Client: How does a nanobody grip a site that mixes greasy helical side chains with acidic groups and loop backbone in need of hydrogen bonds? My target is a bacterial PilT-like protein.

Target sequence: MISVDTNVIIRLLTGDEQEQFQRAKSLFANENILIATTVILECEWVLRYAYHFSPDEIVNGFQALFGLSNVKLQEASGIYTAIHWHKQGMDFADAIHLATSQGSESFATFDKKFIKSALEITDLLVNEP

Starting nanobody: QVQLVESGGALVQPGGSLRLSCAASGFTISNAAVRWYRQAPGKEREWVAGMWPFGGVPSYEDSVKGRFTISRDDARNTVYLQMNSLKPEDTAVYYCNVYLGQEYWGQGTQVTVSS

Backbone model:
Amino acid sequence: MISVDTNVIIRLLTGDEQEQFQRAKSLFANENILIATTVILECEWVLRYAYHFSPDEIVNGFQALFGLSNVKLQEASGIYTAIHWHKQGMDFADAIHLATSQGSESFATFDKKFIKSALEITDLLVNEP
Amino acid sequence: QVQLVESGGALVQPGGSLRLSCAASGFTISNAAVRWYRQAPGKEREWVAGMWPFGGVPSYEDSVKGRFTISRDDARNTVYLQMNSLKPEDTAVYYCNVYLGQEYWGQGTQVTVSS
């Protein structure tokens, strides 16, 4: 089982550095891969803001990558839940934070947009403190 | 260096079909995330479809799902966009795009759907 950094995933998804793309492709072809939740969060930010991918493109790329039989996610159920909420309009980081807060009675934030999204999309309690 | 050349744009009637081509040079198309965008007159450029290099996995904007199909021919270093059931609202200049450290765009090809 090999854990991968954000840069490995970015090279695999974009191919923007071709030699590193081939090495990343070989790694994913030959190994069992573990992807941490924090790496997924960073990948979305990098793809959106540095590479100018749309949210729909990023989700599609993640679902293709996470669907590989040799790829495991640190918090798979949380990540799939977060993707589901994100597709309905919740910010990706907010969705990750909320979906991975299992066991909490409620979620506190000052972000009014996040509160509104959570009310419209989930049955989870998200309030201003 | 890196070049993308679109072709296949034409005038067609509603319900018609077209196939666009994006020929790449200066890089291997199967190693890159290649995307199609379109820009209607007076509107912002919008994403239409893309293909990830690993596994050749396609993605589509909701309004074109089921009507458009992206595909790749590695031997010809070319990406295609098959457009079926064309509507007047599909009228635009279509561009292909890749991100290889920076964005690269083709010149665009005009698609016009009118009766």

Consultant: It has to cover the nonpolar surface without leaving buried polar groups unpaired. Every effect I describe rests on how a structure prediction model rates the interface, so structures and outcomes alike are computed, not measured. Each trial is compared with the parent sequence, the best design so far. Numbering is sequential along each chain and follows no antibody scheme.

Client: What does Ala32Gly do in the binder's CDR1? The alanine only grazes target Thr14.

Consultant: Predicted affinity falls sharply, and no reliable binding pose emerges. So faint a contact hardly explains that; glycine may make the loop too flexible.

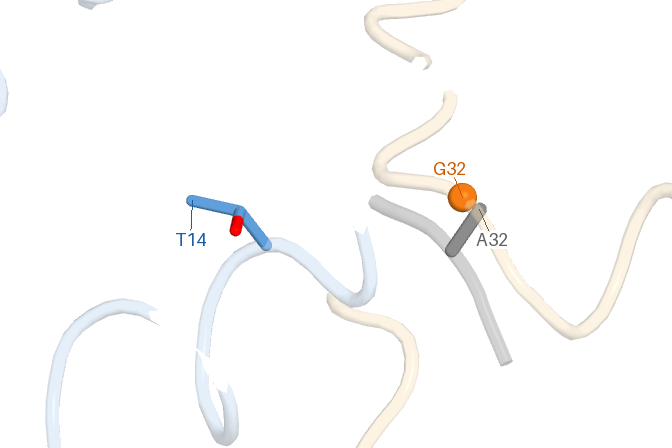
Ala32Gly beside target Thr14, with the old side chain gray, the new residue orange and the target blue. Dashes in these pictures mark polar contacts in a single prediction; the text goes by what most predictions agree on, which may be fewer bonds.

Client: And Trp52Glu in CDR2? The tryptophan lies against target Leu13, Phe53, Glu57 and Gly61 and hydrogen-bonds to Asn60.

Consultant: It comes out far behind in the prediction, with no dependable placement. Glutamate probably forfeits the ring's broad packing while bringing negative charge near target Glu57.

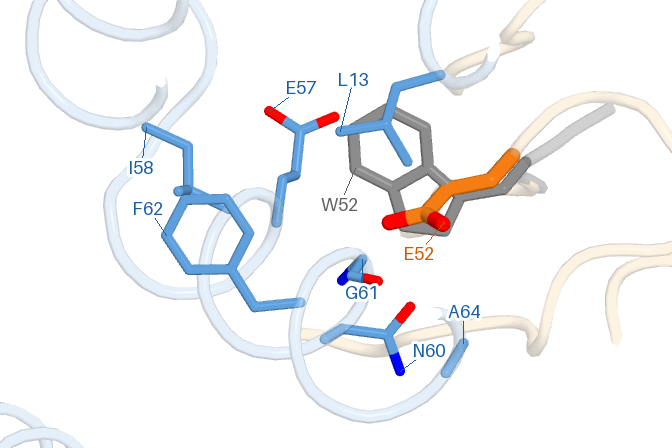
Trp52Glu laid onto the parent's pose, near target Leu13, Glu57, Asn60 and Gly61.

Client: Binder Ala33 touches target Thr14 and Phe53, and its backbone hydrogen-bonds to that of Thr14. What about Ala33Glu?

Consultant: The modelled interface deteriorates badly, leaving the pose uncertain. Where two backbones meet so closely, there is likely little room for a long, charged side chain.

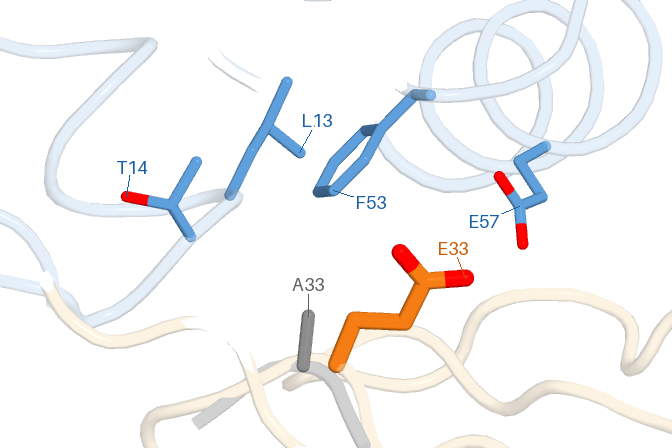
Ala33Glu with target Leu13, Thr14, Phe53 and Glu57.

Client: Arg35Ala removes a CDR1 arginine that rests on target Phe53 and hydrogen-bonds to the His52 backbone. What follows?

Consultant: The variant is predicted to bind far worse and cannot be placed with confidence. Alanine presumably lacks both the reach and the side-chain donors those contacts need.

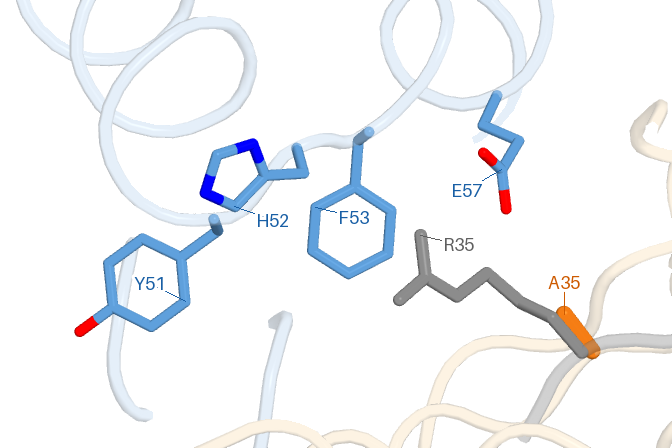
Arg35Ala laid onto the parent's pose, near target Tyr51, His52, Phe53 and Glu57.

Client: Suppose that arginine changes through Arg35His, together with Ser30Trp at a CDR1 serine that brushes target Phe21?

Consultant: The pair lands far behind in the prediction, without a settled pose. Losing arginine could be enough, given the alanine result, so the tryptophan's own effect is unknown.

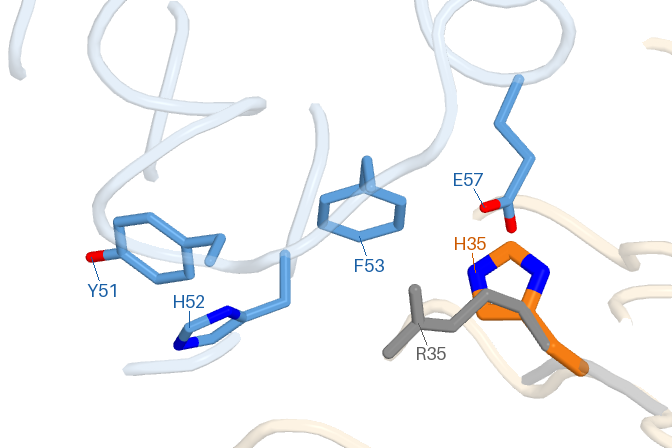
Arg35His laid onto the parent's pose, near target Tyr51, His52, Phe53 and Glu57.

Client: How about Arg35Asp with Tyr99Lys? That CDR3 tyrosine sits against target Tyr51.

Consultant: Predicted affinity falls steeply, and no trustworthy complex appears. Reversing the arginine's charge near target Glu57 is a plausible cause, but this trial cannot separate the mutations.

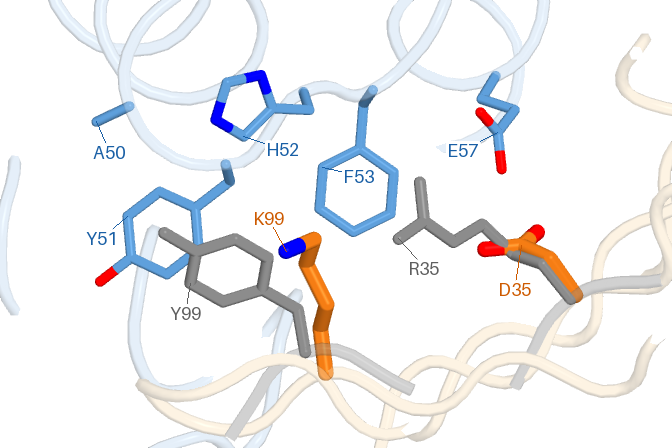
Tyr99Lys and Arg35Asp laid onto the parent's pose, near target Tyr51, His52, Phe53 and Glu57.

Client: What does Arg35Met do alone, at the same contact with target His52 and Phe53?

Consultant: It is predicted to bind much worse, with its position unresolved. Methionine is long and flexible, which suggests that reach is insufficient without arginine's charge or hydrogen bonding.

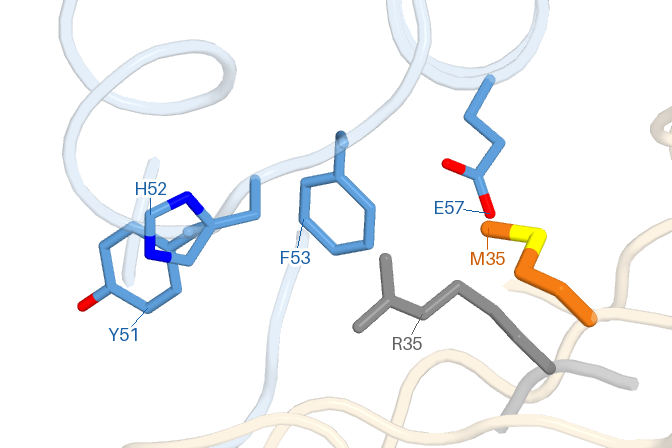
Arg35Met with target Tyr51, His52, Phe53 and Glu57.

Client: In CDR1, Asn31 hydrogen-bonds to target Gln18 and Gln22 and leans on Gln18 and Phe21. How does Asn31Leu fare?

Consultant: The modelled interface deteriorates severely, and no clear pose remains. Leucine is similar in size but has no amide, so the polar contacts probably matter.

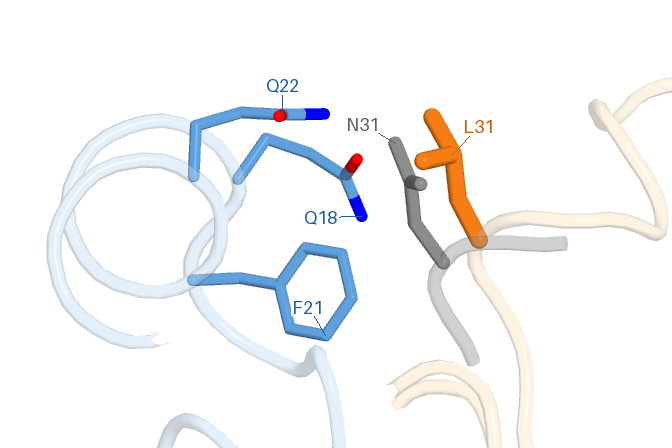
Asn31Leu with target Gln18, Phe21 and Gln22.

Client: And Ala32Tyr, at the alanine that skims target Thr14?

Consultant: That comes out behind in the prediction. Tyrosine meets target Gly15 and Gln18, and binder Asn31 gains a backbone hydrogen bond to Gln18. However, Asn31 loses its bond to target Gln22, and binder Leu100 leaves target Asp16. The ring seems to win contacts by displacing its neighbours.

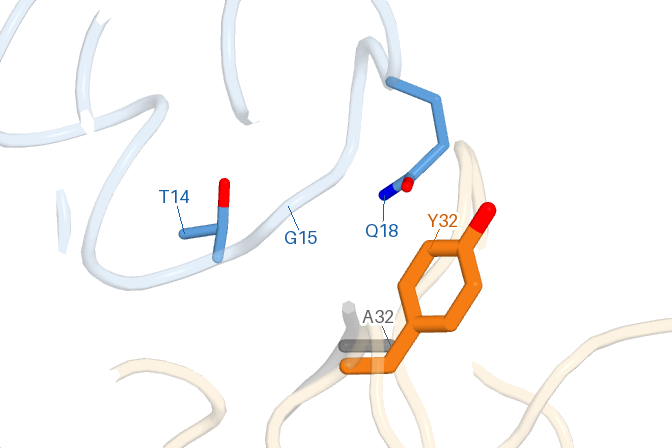
Ala32Tyr with target Thr14, Gly15 and Gln18.

Client: Gly55 in CDR2 has no consistent contact with the target. What happens with Gly55Leu?

Consultant: Predicted affinity rises, and this becomes the parent sequence. Leucine lightly touches target Ala64 and Leu68. It may extend the nonpolar contact or steady the loop, though such slight contacts leave the reason open.

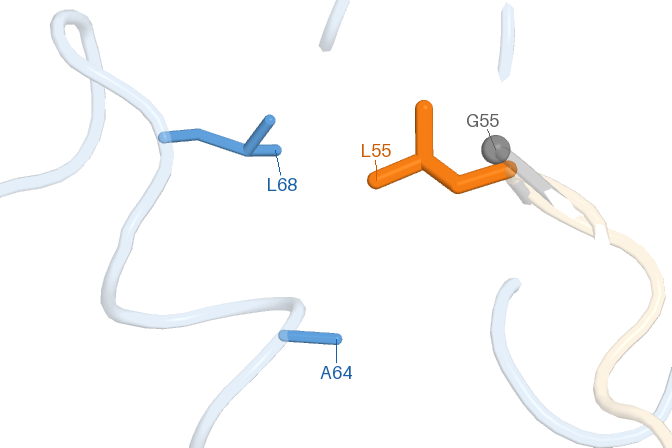
Gly55Leu with target Ala64 and Leu68.

Client: What about Ala33Gly, at the alanine lying against target Thr14 and Phe53?

Consultant: It is predicted to bind far worse. The backbone bond to target Thr14 survives, but the packing disappears, and binder Val57 loses target Ala64. With glutamate also disfavored, a methyl group looks like the fit for this space.

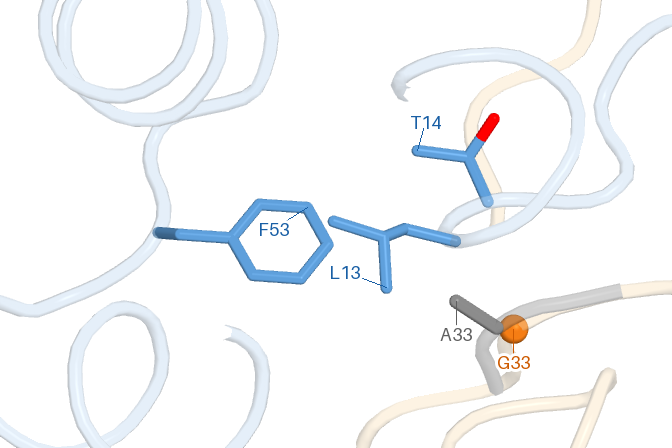
Ala33Gly with target Leu13, Thr14 and Phe53.

Client: Leu55Tyr replaces the new leucine that brushes target Ala64 and Leu68. How does it compare?

Consultant: Predicted affinity falls, so leucine stays. Tyrosine does settle against target Leu68, so the contacts don't explain the loss. A rigid ring with a polar tip may suit this patch less well.

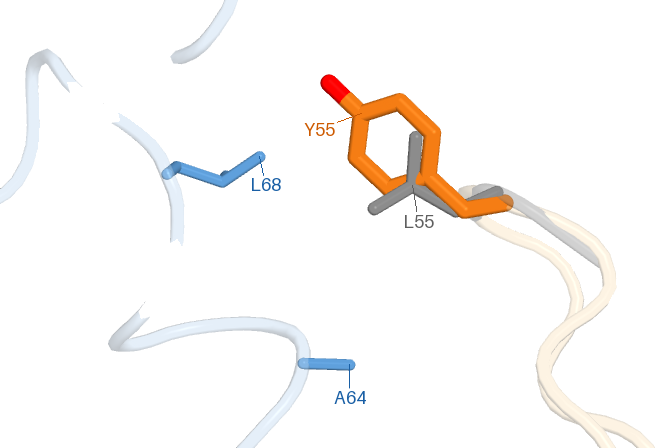
Leu55Tyr with target Ala64 and Leu68.

Client: Binder Arg35 now hydrogen-bonds to the backbones of target Tyr51 and His52 and contacts Phe53 and Glu57. What does Arg35Tyr give?

Consultant: It ends up far behind in the prediction, lacking a credible pose. A neutral ring with a hydroxyl apparently cannot replace arginine's positively charged fan of donors.

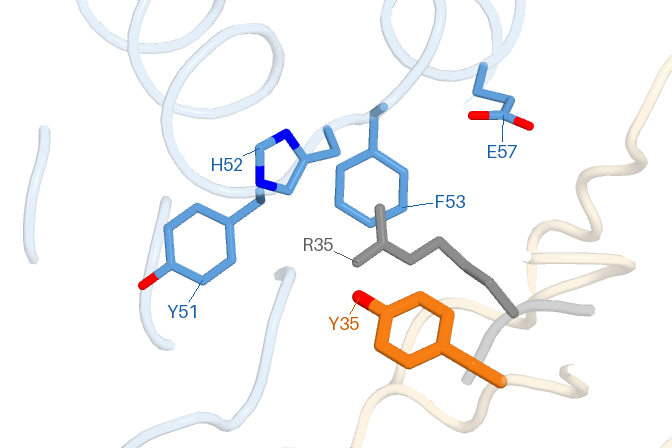
Arg35Tyr with target Tyr51, His52, Phe53 and Glu57.

Client: And Phe27Tyr in CDR1, where phenylalanine just reaches target Gln18?

Consultant: The modelled interface deteriorates. Binder Tyr27 and Tyr99 gain hydrogen bonds to the backbones of target Gly15 and Ala50, respectively. Meanwhile binder Trp52 loses its bond to target Asn60, and binder Phe54 trades target Leu13 for Leu68. The rearrangement may cost more than the new bonds return.

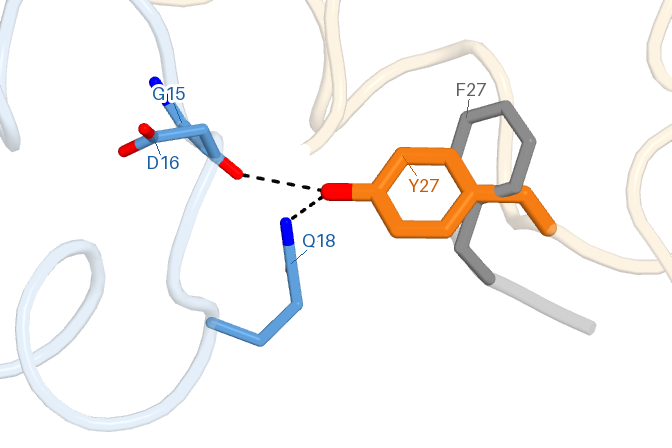
Phe27Tyr with target Gly15, Asp16 and Gln18.

Client: Binder Ala32 now sits in glancing contact with target Thr14, Gly15 and Gln18. What about Ala32Val?

Consultant: It comes out ahead in the prediction and joins Leu55 in the parent sequence. Valine nestles against target Gly15. It plausibly fills a small gap, avoiding both glycine's looseness and tyrosine's bulk.

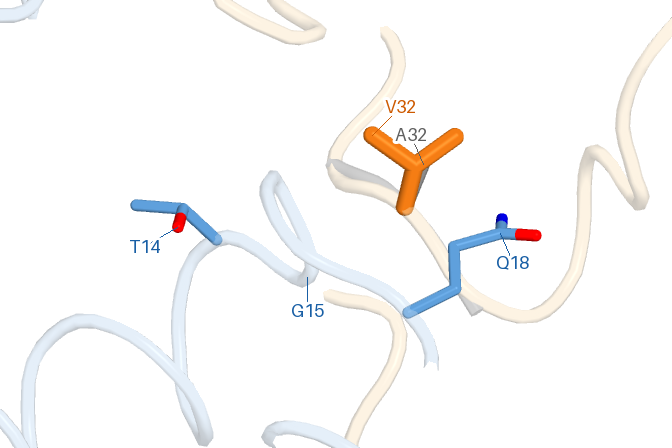
Ala32Val with target Thr14, Gly15 and Gln18.

Client: What of Asn31Ile with Phe54Met? The asparagine touches target Phe21 and hydrogen-bonds to Gln22, while the CDR2 phenylalanine contacts target Leu12 and Leu65.

Consultant: Predicted affinity falls a long way. Isoleucine lies against target Gln18 and Phe21 without the Gln22 bond, methionine meets target Leu12 and Leu68, and binder Thr28 loses its backbone bond to target Gln18. Losing the amide would fit the Asn31Leu result, but either mutation could contribute.

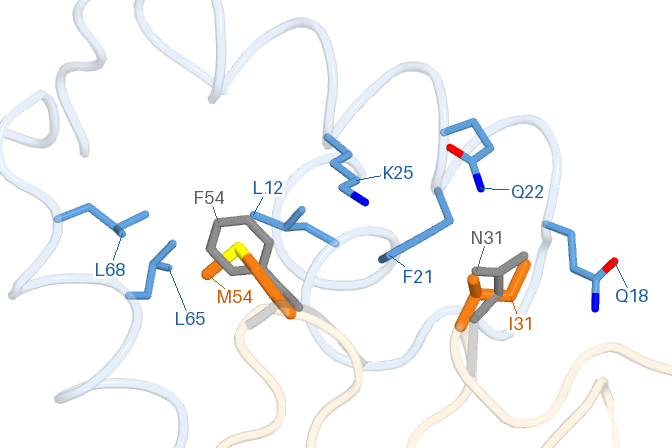
Asn31Ile and Phe54Met with target Leu12, Gln18, Phe21, Gln22, Leu65 and Leu68.

Client: How do Tyr99Lys and Glu103Trp fare together in CDR3? The tyrosine now contacts target Asp16 and Tyr51, and the glutamate grazes target His52.

Consultant: The modelled interface improves, and both are kept. Lysine retains the tyrosine's partners and adds a salt bridge to target Asp16, while tryptophan covers target Tyr51 and His52. Binder Arg35 exchanges packing for a salt bridge with target Glu57. Binder Trp52 and Phe54 gain target Thr14 and Phe21, respectively, though target Asn60 loses its bond to Trp52 and its packing with binder Ser59. Charge pairing and aromatic contact may both help, but neither mutation is tested alone.

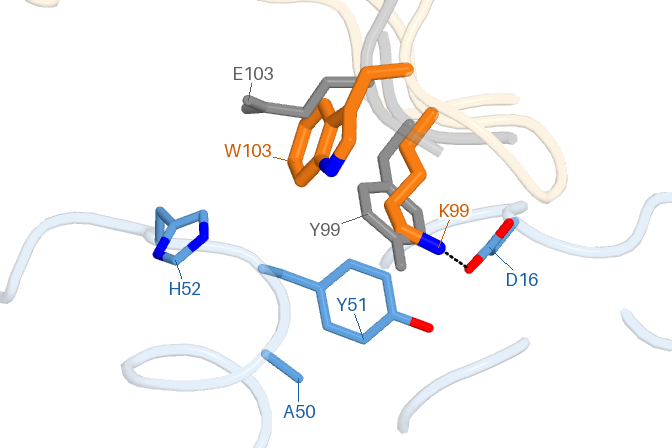
Tyr99Lys and Glu103Trp with target Asp16, Ala50, Tyr51 and His52.

Client: Which design is best overall?

Consultant: The one carrying Ala32Val, Gly55Leu, Tyr99Lys and Glu103Trp. It is predicted to bind far better than the start, with a confidently modelled interface.

Final sequence: QVQLVESGGALVQPGGSLRLSCAASGFTISNVAVRWYRQAPGKEREWVAGMWPFLGVPSYEDSVKGRFTISRDDARNTVYLQMNSLKPEDTAVYYCNVKLGQWYWGQGTQVTVSS

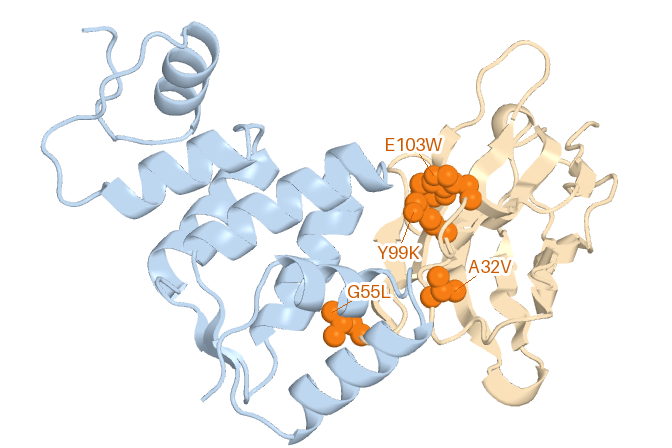
The whole final complex, with the target pale blue, the binder pale orange and side chains that differ from the start as orange spheres.

Client: So what does this target want from a binder?

Consultant: The predictions favor keeping a core of binder residues: Arg35 to engage the target's Tyr51 and His52 backbone and acidic Glu57, Ala33 to fit closely against target Thr14, and Trp52 to span target Leu13, Phe53 and Gly61. Polar Asn31 also seems worth keeping, although its hydrogen bonds are absent from the final model.

Around that core, they favor aliphatic side chains, Val32 by target Gly15 and Leu55 on target Gly61, Ala64 and Leu65. In CDR3 they favor a cation and an aromatic together, Lys99 and Trp103, facing target Asp16, Tyr51 and His52. On the binder, they argue against replacing Arg35, and against glutamate at 33 or 52, glycine at 32 or 33, and tyrosine at 27, 32 or 55, even where it adds contacts.